The starting design was a 91-residue minibinder that lay against its target, octanoyltransferase, through two helices and a short C-terminal strand. All structures and binding effects described here were computed, and none was measured.

Target sequence: MKTVLVDWNLIPYAEAWQRQTEWFDTLVRAKAQGEAYENRIIMCEHPHVYTLGRSGKENNMLLNDDQLKAIQATLFHIDRGGDITYHGPGQLVCYPILNLEEFHLGLKEYVHLLEEAVIRVCASYGIEAGRLEKATGVWLEGSTPRARKICAIGVRSSHYVTMHGLALNVNTDLRYFSYIHPCGFIDKGVTSLRQELKHEVPMDEVKQRLECELGRLLNEKKQQIAQ

Starting binder sequence: MKEKELKKLLKKYFNELKKEYLKNPEKFSKKELFKKLDKIFKKAEKIVGDKELDFKLRKYVRKHLREMGLSVEQIFEIMDYLFGKDEGYGN

Folding the sequences together gives this model.
């Protein structure tokens, strides 16, 4: 069993979704056939795109097709958990395509592990981040009126194999979030590492730190035998 | 050790089912196959008391189903029947 890091750099969303689906299907079938497989942790950025998940409502996209074209963005209806979100240049997207059984993880524990990895990356930059009750993702000052999301998480699993993942705002143009209406979070903000630190942050550095924290947490779960 | 007990139980009952199935797979209805698998699964459940052993049960069952020559689609269908569907969404 092997976990491989793959960096797709800036990749169109449709191509990334197709590649994820292909590897997801390959891993699921290999697992059933008893064949060797790889877990993959994919890092990328996307050109401007809005994705509407399974619990999303069309009305949460505030722009029509012409207005989307004007800001050079696309919209996809996809098979991840959650509502609408935004991806664009400066946002680190991570797609772990994993067999969760190897790590003794259920889906809820897996989402919690993703949150923890990002919380630790934020801490390495001196940023205190956490979780917000009933709101998946990573948040700053979650119990105050200044609550703001730095990382969105939306996943799908089938046969304990995952796809989709997390989106961490590094140097993201946060104005693009003003064109969507997240269900239940109208009065909560968004933020980025750049906004909190007041300077641009090297994307490759954040990729390295996320790989390190995610890898360490997954390895700890894999080695955790007795309870 | 409960893992050794689980493995031995599954081997015993799956070997019996394999012999019967491979003699004449075309005479096995889906209903009859699932009924026999359910009996084996219920015996295994009596041994499984933690998450670690549950993941091992899943792995062993998949292995035995492969040895019966079942297709990937049949294996997925049986795993869903025995363990429930493993479809989930998180946000």
């Amino acid at each position: 069993m092997k976990t491989v890091l793959v960096d797709w750099n800036l990749i169109p969303y449709a191509e990334a979704w197709q590649r994820q689906t292909e590897w997801f299907d390959t891993l699921v079938r290999a697992k059933a056939q008893g064949e060797a497989y790889e877990n993959r942790i994919i890092m990328c950025e996307h050109p401007h795109v809005y994705t509407l998940g399974r619990s999303g409502k069309e009305n949460n996209m505030l722009l029509n097709d012409d207005q989307l074209k004007a800001i050079q963005a696309t919209l996809f209806h996809i098979d991840r958990g959650g509502d609408i979100t935004y991806h664009g240049p400066g946002q680190l997207v991570c797609y772990p395509i994993l067999n969760l059984e190897e790590f003794h993880l259920g889906l809820k524990e897996y989402v919690h592990l993703l949150e923890e990895a990002v919380i630790r990356v934020c801490a390495s930059y001196g940023i205190e981040a956490g979780r917000l009750e009933k709101a998946t993702g990573v948040w700053l000052e979650g119990s105050t009126p200044r609550a703001r999301k730095i990382c969105a998480i939306g996943v799908r699993s089938s046969h304990y194999v995952t796809m989709h993942g997390l989106a961490l705002n590094v140097n993201t143009d946060l104005r693009y979030f003003s064109y969507i209406h997240p269900c239940g979070f109208i009065d909560k903000g968004v933020t980025s590492l750049r906004q909190e630190l007041k300077h641009e942050v090297p994307m490759d550095e954040v990729k390295q730190r996320l790989e390190c924290e995610l890898g360490r947490l997954l390895n700890e779960k894999k080695q955790q035998i007795a309870q | 050790m409960k893992e050794k007990e689980l493995k031995k139980l599954l081997k015993k009952y799956f070997n019996e089912l394999k012999k019967e199935y491979l003699k004449n797979p075309e005479k096995f209805s889906k209903k009859e196959l699932f009924k026999k698998l359910d009996k084996i699964f219920k015996k295994a459940e009596k041994i499984v008391g933690d998450k670690e052993l549950d993941f091992k049960l899943r792995k062993y069952v998949r292995k035995h189903l492969r040895e019966m020559g079942l297709s990937v689609e049949q294996i997925f269908e049986i795993m869903d029947y025995l363990f429930g569907k493993d479809e989930g969404y998180g946000n």

On the binder's third helix, Lys51 formed a salt bridge with target Glu109, Glu52 hydrogen-bonded to target His104, and Phe55 rested against target Glu101, His104 and Tyr160. Further along this helix, Arg58 lay against target Tyr160, Arg62 paired with target Glu101, and Arg66 reached the backbone of target Ala32. The fourth helix set Val72, Glu73 and Phe76 against the target helix spanning Val28 to Gln33. The binder's strand, Glu87 to Gly90, made backbone hydrogen bonds with target Val155 and Ser157.

The variant Arg58Lys/Arg62Gln/Glu87Lys was predicted to be strongly deleterious relative to the starting design. Binder Arg58 had contacted target Tyr160, Arg62 had formed a salt bridge with target Glu101, and Glu87 had engaged target Arg156 and Ser158. The variant could not be placed reliably, so its contacts were unknown. Removing one charge pair and turning another into a likely repulsion could account for the loss, although the three effects were not separable.

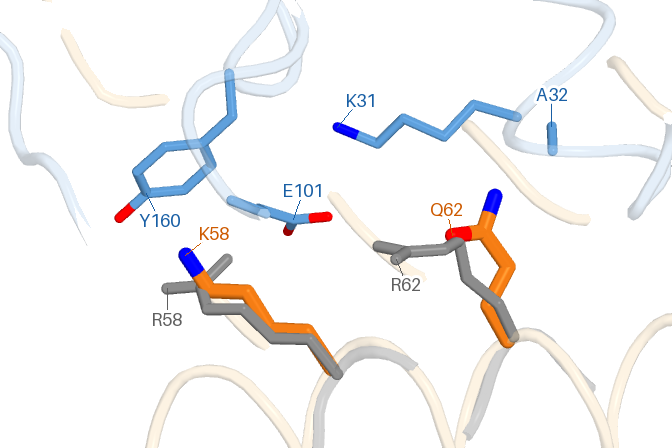
Binder Arg62Gln and Arg58Lys are overlaid on the earlier design's pose, with old side chains in gray, new ones in orange, and target Lys31, Ala32, Glu101 and Tyr160 in blue. Dashes in these pictures mark polar contacts in a single prediction; a bond that most other predictions lack is treated as absent in the text.

Glu52Lys/Arg66Lys was also predicted to be strongly deleterious. Binder Glu52 had hydrogen-bonded to target His104, while Arg66 had lain along target Ala32, Gln33 and Gly34 and bonded to the Ala32 backbone. No dependable binding geometry emerged with the two lysines. One substitution reversed a charge and the other replaced a broad guanidinium group with a small amine, and either could have contributed.

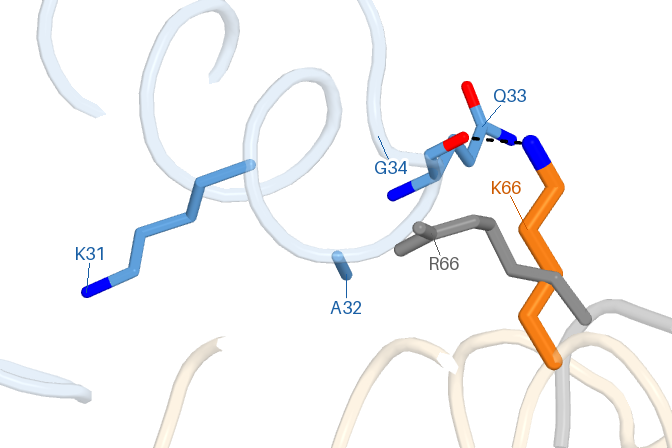
Binder Arg66Lys is shown beside target Lys31, Ala32, Gln33 and Gly34.

For Glu73Lys, on the fourth helix, the predicted effect was deleterious. The binder's glutamate had formed a salt bridge with target Arg29, and with lysine in its place the binder's position became uncertain. The substitution presumably exchanged an attraction for a repulsion between two positive side chains.

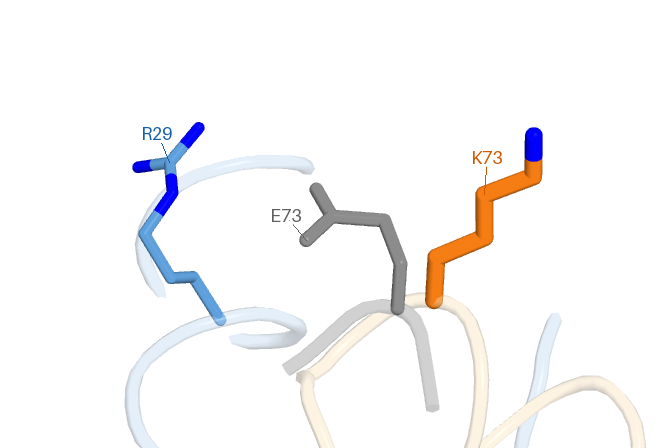
Binder Glu73Lys is shown with target Arg29.

Arg58Glu, on the third helix, was predicted to be strongly deleterious. The arginine had lain against target Tyr160, and the glutamate variant yielded no trustworthy model of the complex. A shorter side chain would cover less of the tyrosine, and a negative charge would probably be unwelcome near target Glu101. This single substitution marked binder position 58 as sensitive despite its modest starting contact.

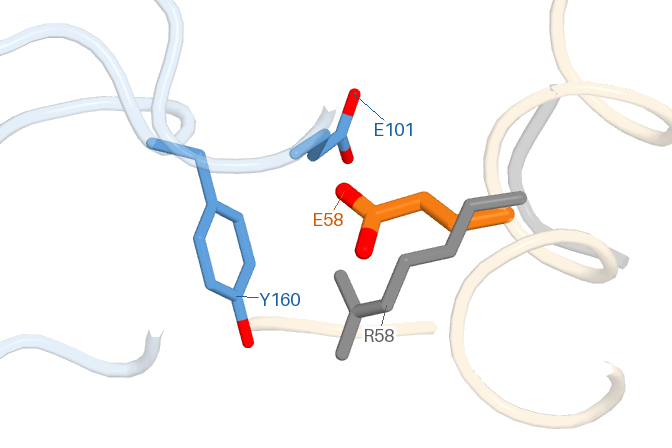
Binder Arg58Glu is superimposed on the earlier design's pose near target Glu101 and Tyr160.

Lys51Gln was predicted to be neutral, and the starting design remained the best design so far. The binder gave up its salt bridge with target Glu109, but the glutamine hydrogen-bonded to the backbone of target His104 and Gly106. Elsewhere, binder Asp86 gained a salt bridge with target Arg156, and binder Glu87 added contact with target Leu107 and a backbone hydrogen bond with target Ser157. These gains may have offset the lost charge pair.

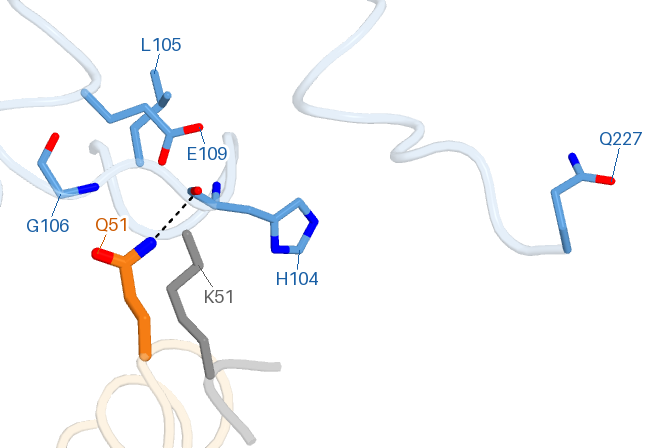
Binder Lys51Gln is shown among target His104, Leu105, Gly106, Glu109 and Gln227.

On its own, Arg66Lys was predicted to be deleterious. The arginine had hydrogen-bonded to the backbone of target Ala32 at the end of a helix, whereas the lysine variant had no well-defined placement. Because the charge was preserved, the reach and hydrogen-bonding geometry of arginine were probably what mattered. The penalty was smaller than that of Glu52Lys/Arg66Lys, suggesting that lysine at binder position 52 had added a cost there.

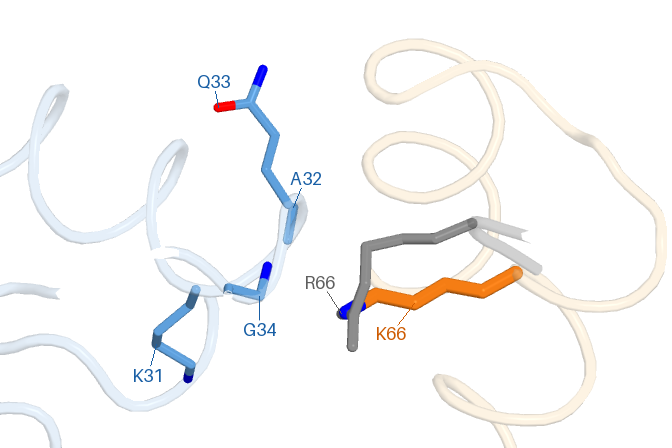
The single binder substitution Arg66Lys is shown against target Lys31 through Gly34.

Val72Ala/Gly90Leu was predicted to be beneficial and became the best design so far. Binder Gly90 had offered only backbone hydrogen bonding to target Val155. Leucine kept that pairing and added side-chain contacts with target Leu107, Lys108, Val111 and Thr136. Nearby, binder Tyr89 gained contact with target Asp79, and binder Asn91 bonded to the backbone of target Gly82. On the fourth helix, valine had touched target Arg29, Ala32 and Gln33, while alanine reached only Gln33. Covering a largely nonpolar patch with leucine was the likelier source of the gain, but neither substitution was tested alone. Both were carried forward.

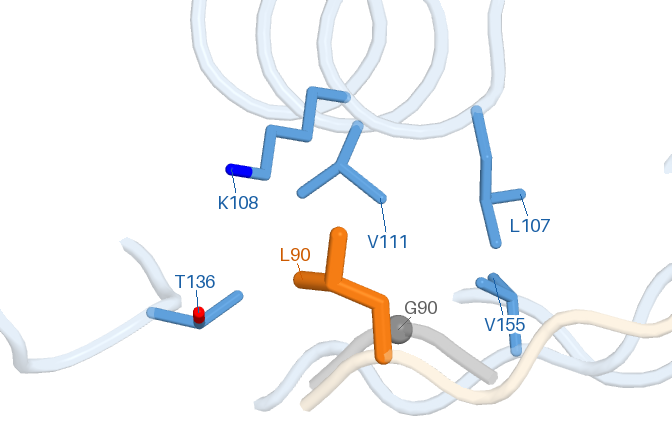
Binder Gly90Leu is shown with target Leu107, Lys108, Val111, Thr136 and Val155.

Against that design, Phe55Tyr/Ile75Gln/Gly88Tyr was predicted to be strongly deleterious. Binder Phe55 had nestled among target Glu101, His104, Leu105 and Tyr160, Ile75 had only grazed target Ala32, and Gly88 had paired with the backbone of target Ser157. The variant's binding mode was unresolved. A bulky ring in place of glycine might have obstructed strand pairing, and a hydroxyl at position 55 might have been hard to accommodate, but no one substitution could be blamed.

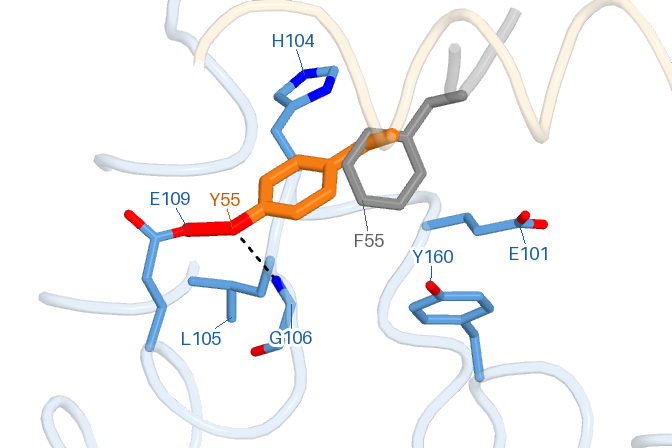
Binder Phe55Tyr is shown with target Glu101, His104, Leu105, Gly106, Glu109 and Tyr160.

The prediction for Phe55Met/Glu73Asp/Ile75Val was likewise strongly deleterious. It removed the binder's aromatic ring beside target His104 and Tyr160, shortened the acid that paired with target Arg29, and trimmed a side chain in marginal contact with target Ala32. No reliable complex was obtained, leaving the cause open. Substitutions that each preserved charge or nonpolar character were thus not tolerated together.

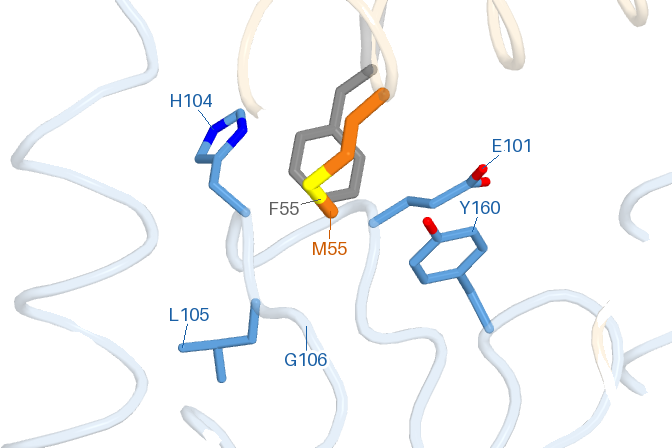
Binder Phe55Met is shown beside target Glu101, His104, Leu105, Gly106 and Tyr160.

Glu52Leu/Phe55Trp/Arg62Met was predicted to be neutral and was not retained. Binder Trp55 touched the same target residues as phenylalanine had, suggesting that the site could hold a larger ring. Leu52 lost the hydrogen bond to target His104 and met target Ile225 instead. Met62 lay against target Lys31, removing a close approach of like charges along with the salt bridge to target Glu101, which paired with binder Arg58 instead. Binder Lys51 lost a hydrogen bond to the backbone of target His104, and binder Ala72 lost touch with target Gln33. Gains and losses appeared to balance.

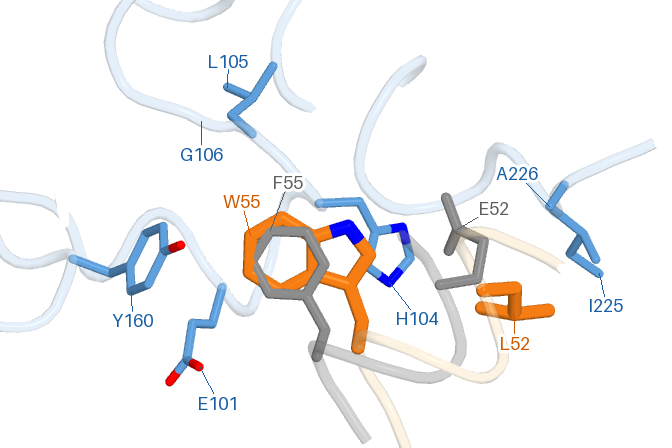
Binder Phe55Trp and Glu52Leu are shown with target Glu101, His104, Leu105, Tyr160 and Ile225.

Phe76Leu, on the fourth helix, was predicted to be strongly beneficial and joined Val72Ala/Gly90Leu in the best design so far. The phenylalanine had contacted target Val28, Arg29, Ala32 and His159, and leucine retained all of these except Arg29. Binder Arg62 gained packing against target Lys31, and binder Lys51 no longer sat near the like charge of target Lys221. These small differences did not readily explain so large an effect. Possibly the smaller nonpolar side chain fitted more comfortably between the target's helix and its His159 loop.

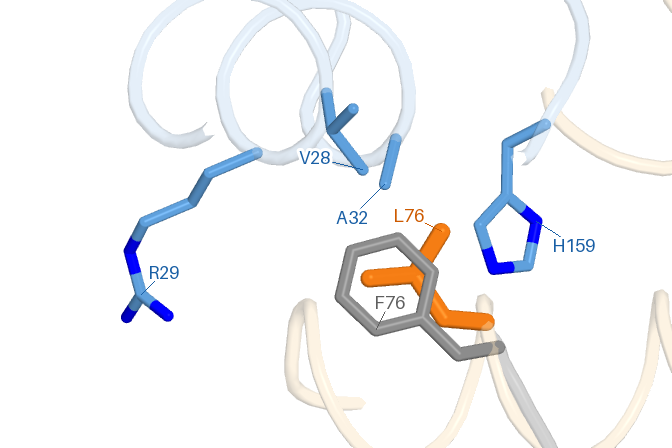
Binder Phe76Leu is shown among target Val28, Arg29, Ala32 and His159.

Phe55Val was predicted to be deleterious in this new background. Valine still touched target Glu101 and His104 but fell short of target Tyr160, and binder Glu52 lost its hydrogen bond to target His104. New contacts, including a salt bridge from binder Arg58 to target Glu101, did not compensate. Position 55 appeared to need enough bulk to span target His104 and Tyr160, as phenylalanine and tryptophan did, although bulk had not protected the combined variants carrying tyrosine or methionine.

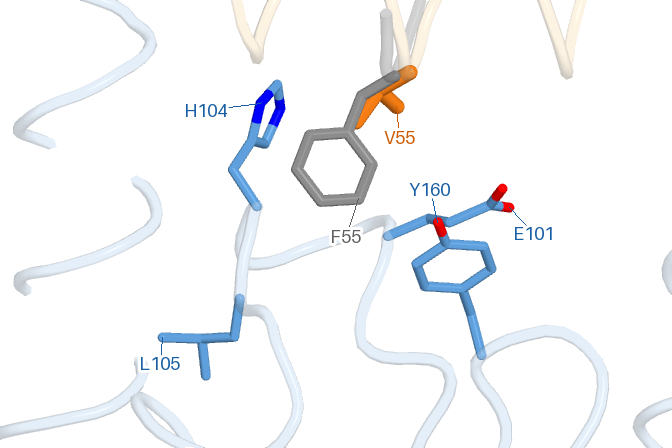
Binder Phe55Val is shown with target Glu101, His104, Leu105 and Tyr160.

For Glu52Asp/Asp54Tyr/Tyr89Gln the predicted effect was beneficial, and all three substitutions entered the best design so far. In the binder's strand, Tyr89 had lain against target Arg54, Asp79, Arg80 and Arg156. Glutamine instead hydrogen-bonded to target Arg54 and touched target Gly81, plausibly a good match for this polar surface. Binder Asp52 preserved the hydrogen bond and packing with target His104. Binder position 54, previously without a stable contact, only brushed target Tyr160 as tyrosine. Binder Arg58 also gained a salt bridge with target Glu101, and Phe55 reached target Leu105. The benefit could not be assigned to one substitution.

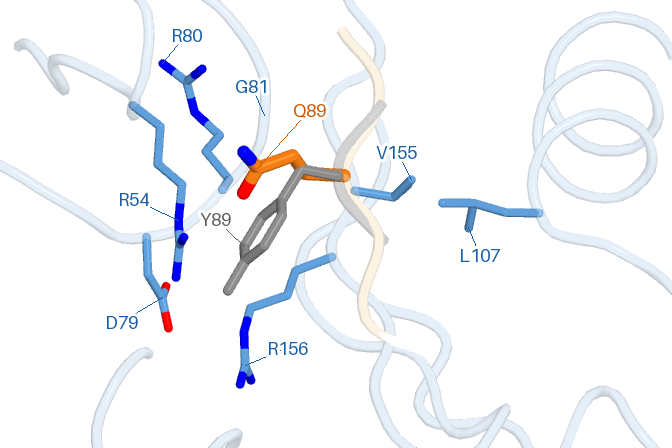
Binder Tyr89Gln is shown with target Arg54, Asp79, Arg80, Gly81 and Arg156.

Asp86Ile, in the loop leading into the binder's strand, was predicted to be neutral and was not carried forward. Isoleucine kept the backbone hydrogen bond with target His159 and the packing against target Tyr160, losing only the aspartate's bond to the Tyr160 backbone. The main chain at this position therefore seemed more important than the side chain's charge.

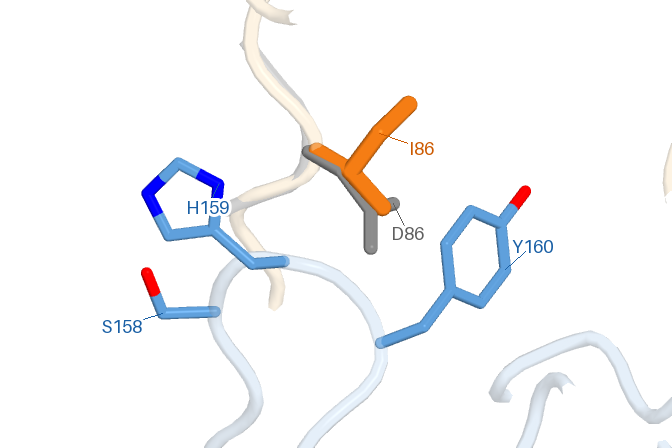
Binder Asp86Ile is shown beside target Ser158, His159 and Tyr160.

Asp52Thr/Ala72Glu was predicted to be strongly deleterious. Binder Asp52 had hydrogen-bonded to target His104, and Ala72 had touched target Gln33. The variant sat differently on the target, and neither new residue held a consistent contact. Threonine may have been unable to reach the histidine, or glutamate may have been too large and polar for a site that had held valine and alanine. The pair did not distinguish these possibilities.

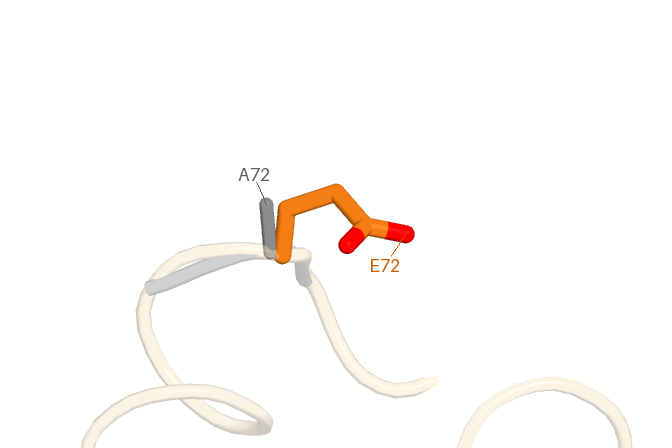
Binder Ala72Glu is shown with the earlier binder overlaid on the variant's pose, with no target residue near enough to draw.

The best design overall carried Glu52Asp/Asp54Tyr/Val72Ala/Phe76Leu/Tyr89Gln/Gly90Leu. Together these substitutions were predicted to be strongly beneficial relative to the starting design, and the interface was modelled with confidence.

Final binder sequence: MKEKELKKLLKKYFNELKKEYLKNPEKFSKKELFKKLDKIFKKAEKIVGDKDLYFKLRKYVRKHLREMGLSAEQILEIMDYLFGKDEGQLN

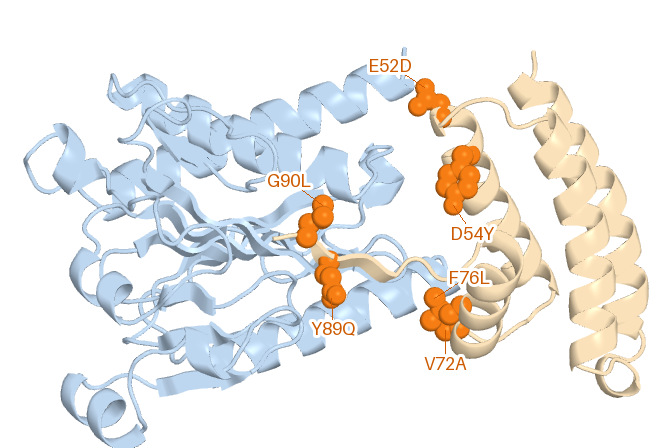
The whole final complex is shown with the target in pale blue, the binder in pale orange, and the side chains that differ from the starting design as orange spheres.

The predictions favored a binder that paired a strand with target Val155 and Ser157 and supported it with two helices. In the strand, they favored leucine at position 90 against target Leu107 and Val111, and a hydrogen-bonding glutamine at 89 facing target Arg54, although each arrived with other substitutions. Binder Glu87, paired with target Arg156, and Gly88 were replaced only in combinations predicted to be strongly deleterious, so both seemed safest kept.

On the fourth helix, the clearest preference was for leucine over phenylalanine at 76, against target Val28, Ala32 and His159. It was accompanied by glutamate at 73 opposite target Arg29 and a small nonpolar residue at 72. On the third helix, the predictions favored phenylalanine at 55, with tryptophan a possible alternative, arginine at 58 beside target Glu101 and Tyr160, and arginine at 66 against the backbone of target Ala32. Less certainly, they favored an acid at 52 facing target His104. Binder positions 51 and 86 tolerated the substitutions tried. The changes to avoid were charge reversal at 58 or 73, lysine at 66 and a small side chain at 55, along with, on evidence from combinations only, lysine at 52 or 87, a bulky residue at 88, and Asp52Thr together with Ala72Glu.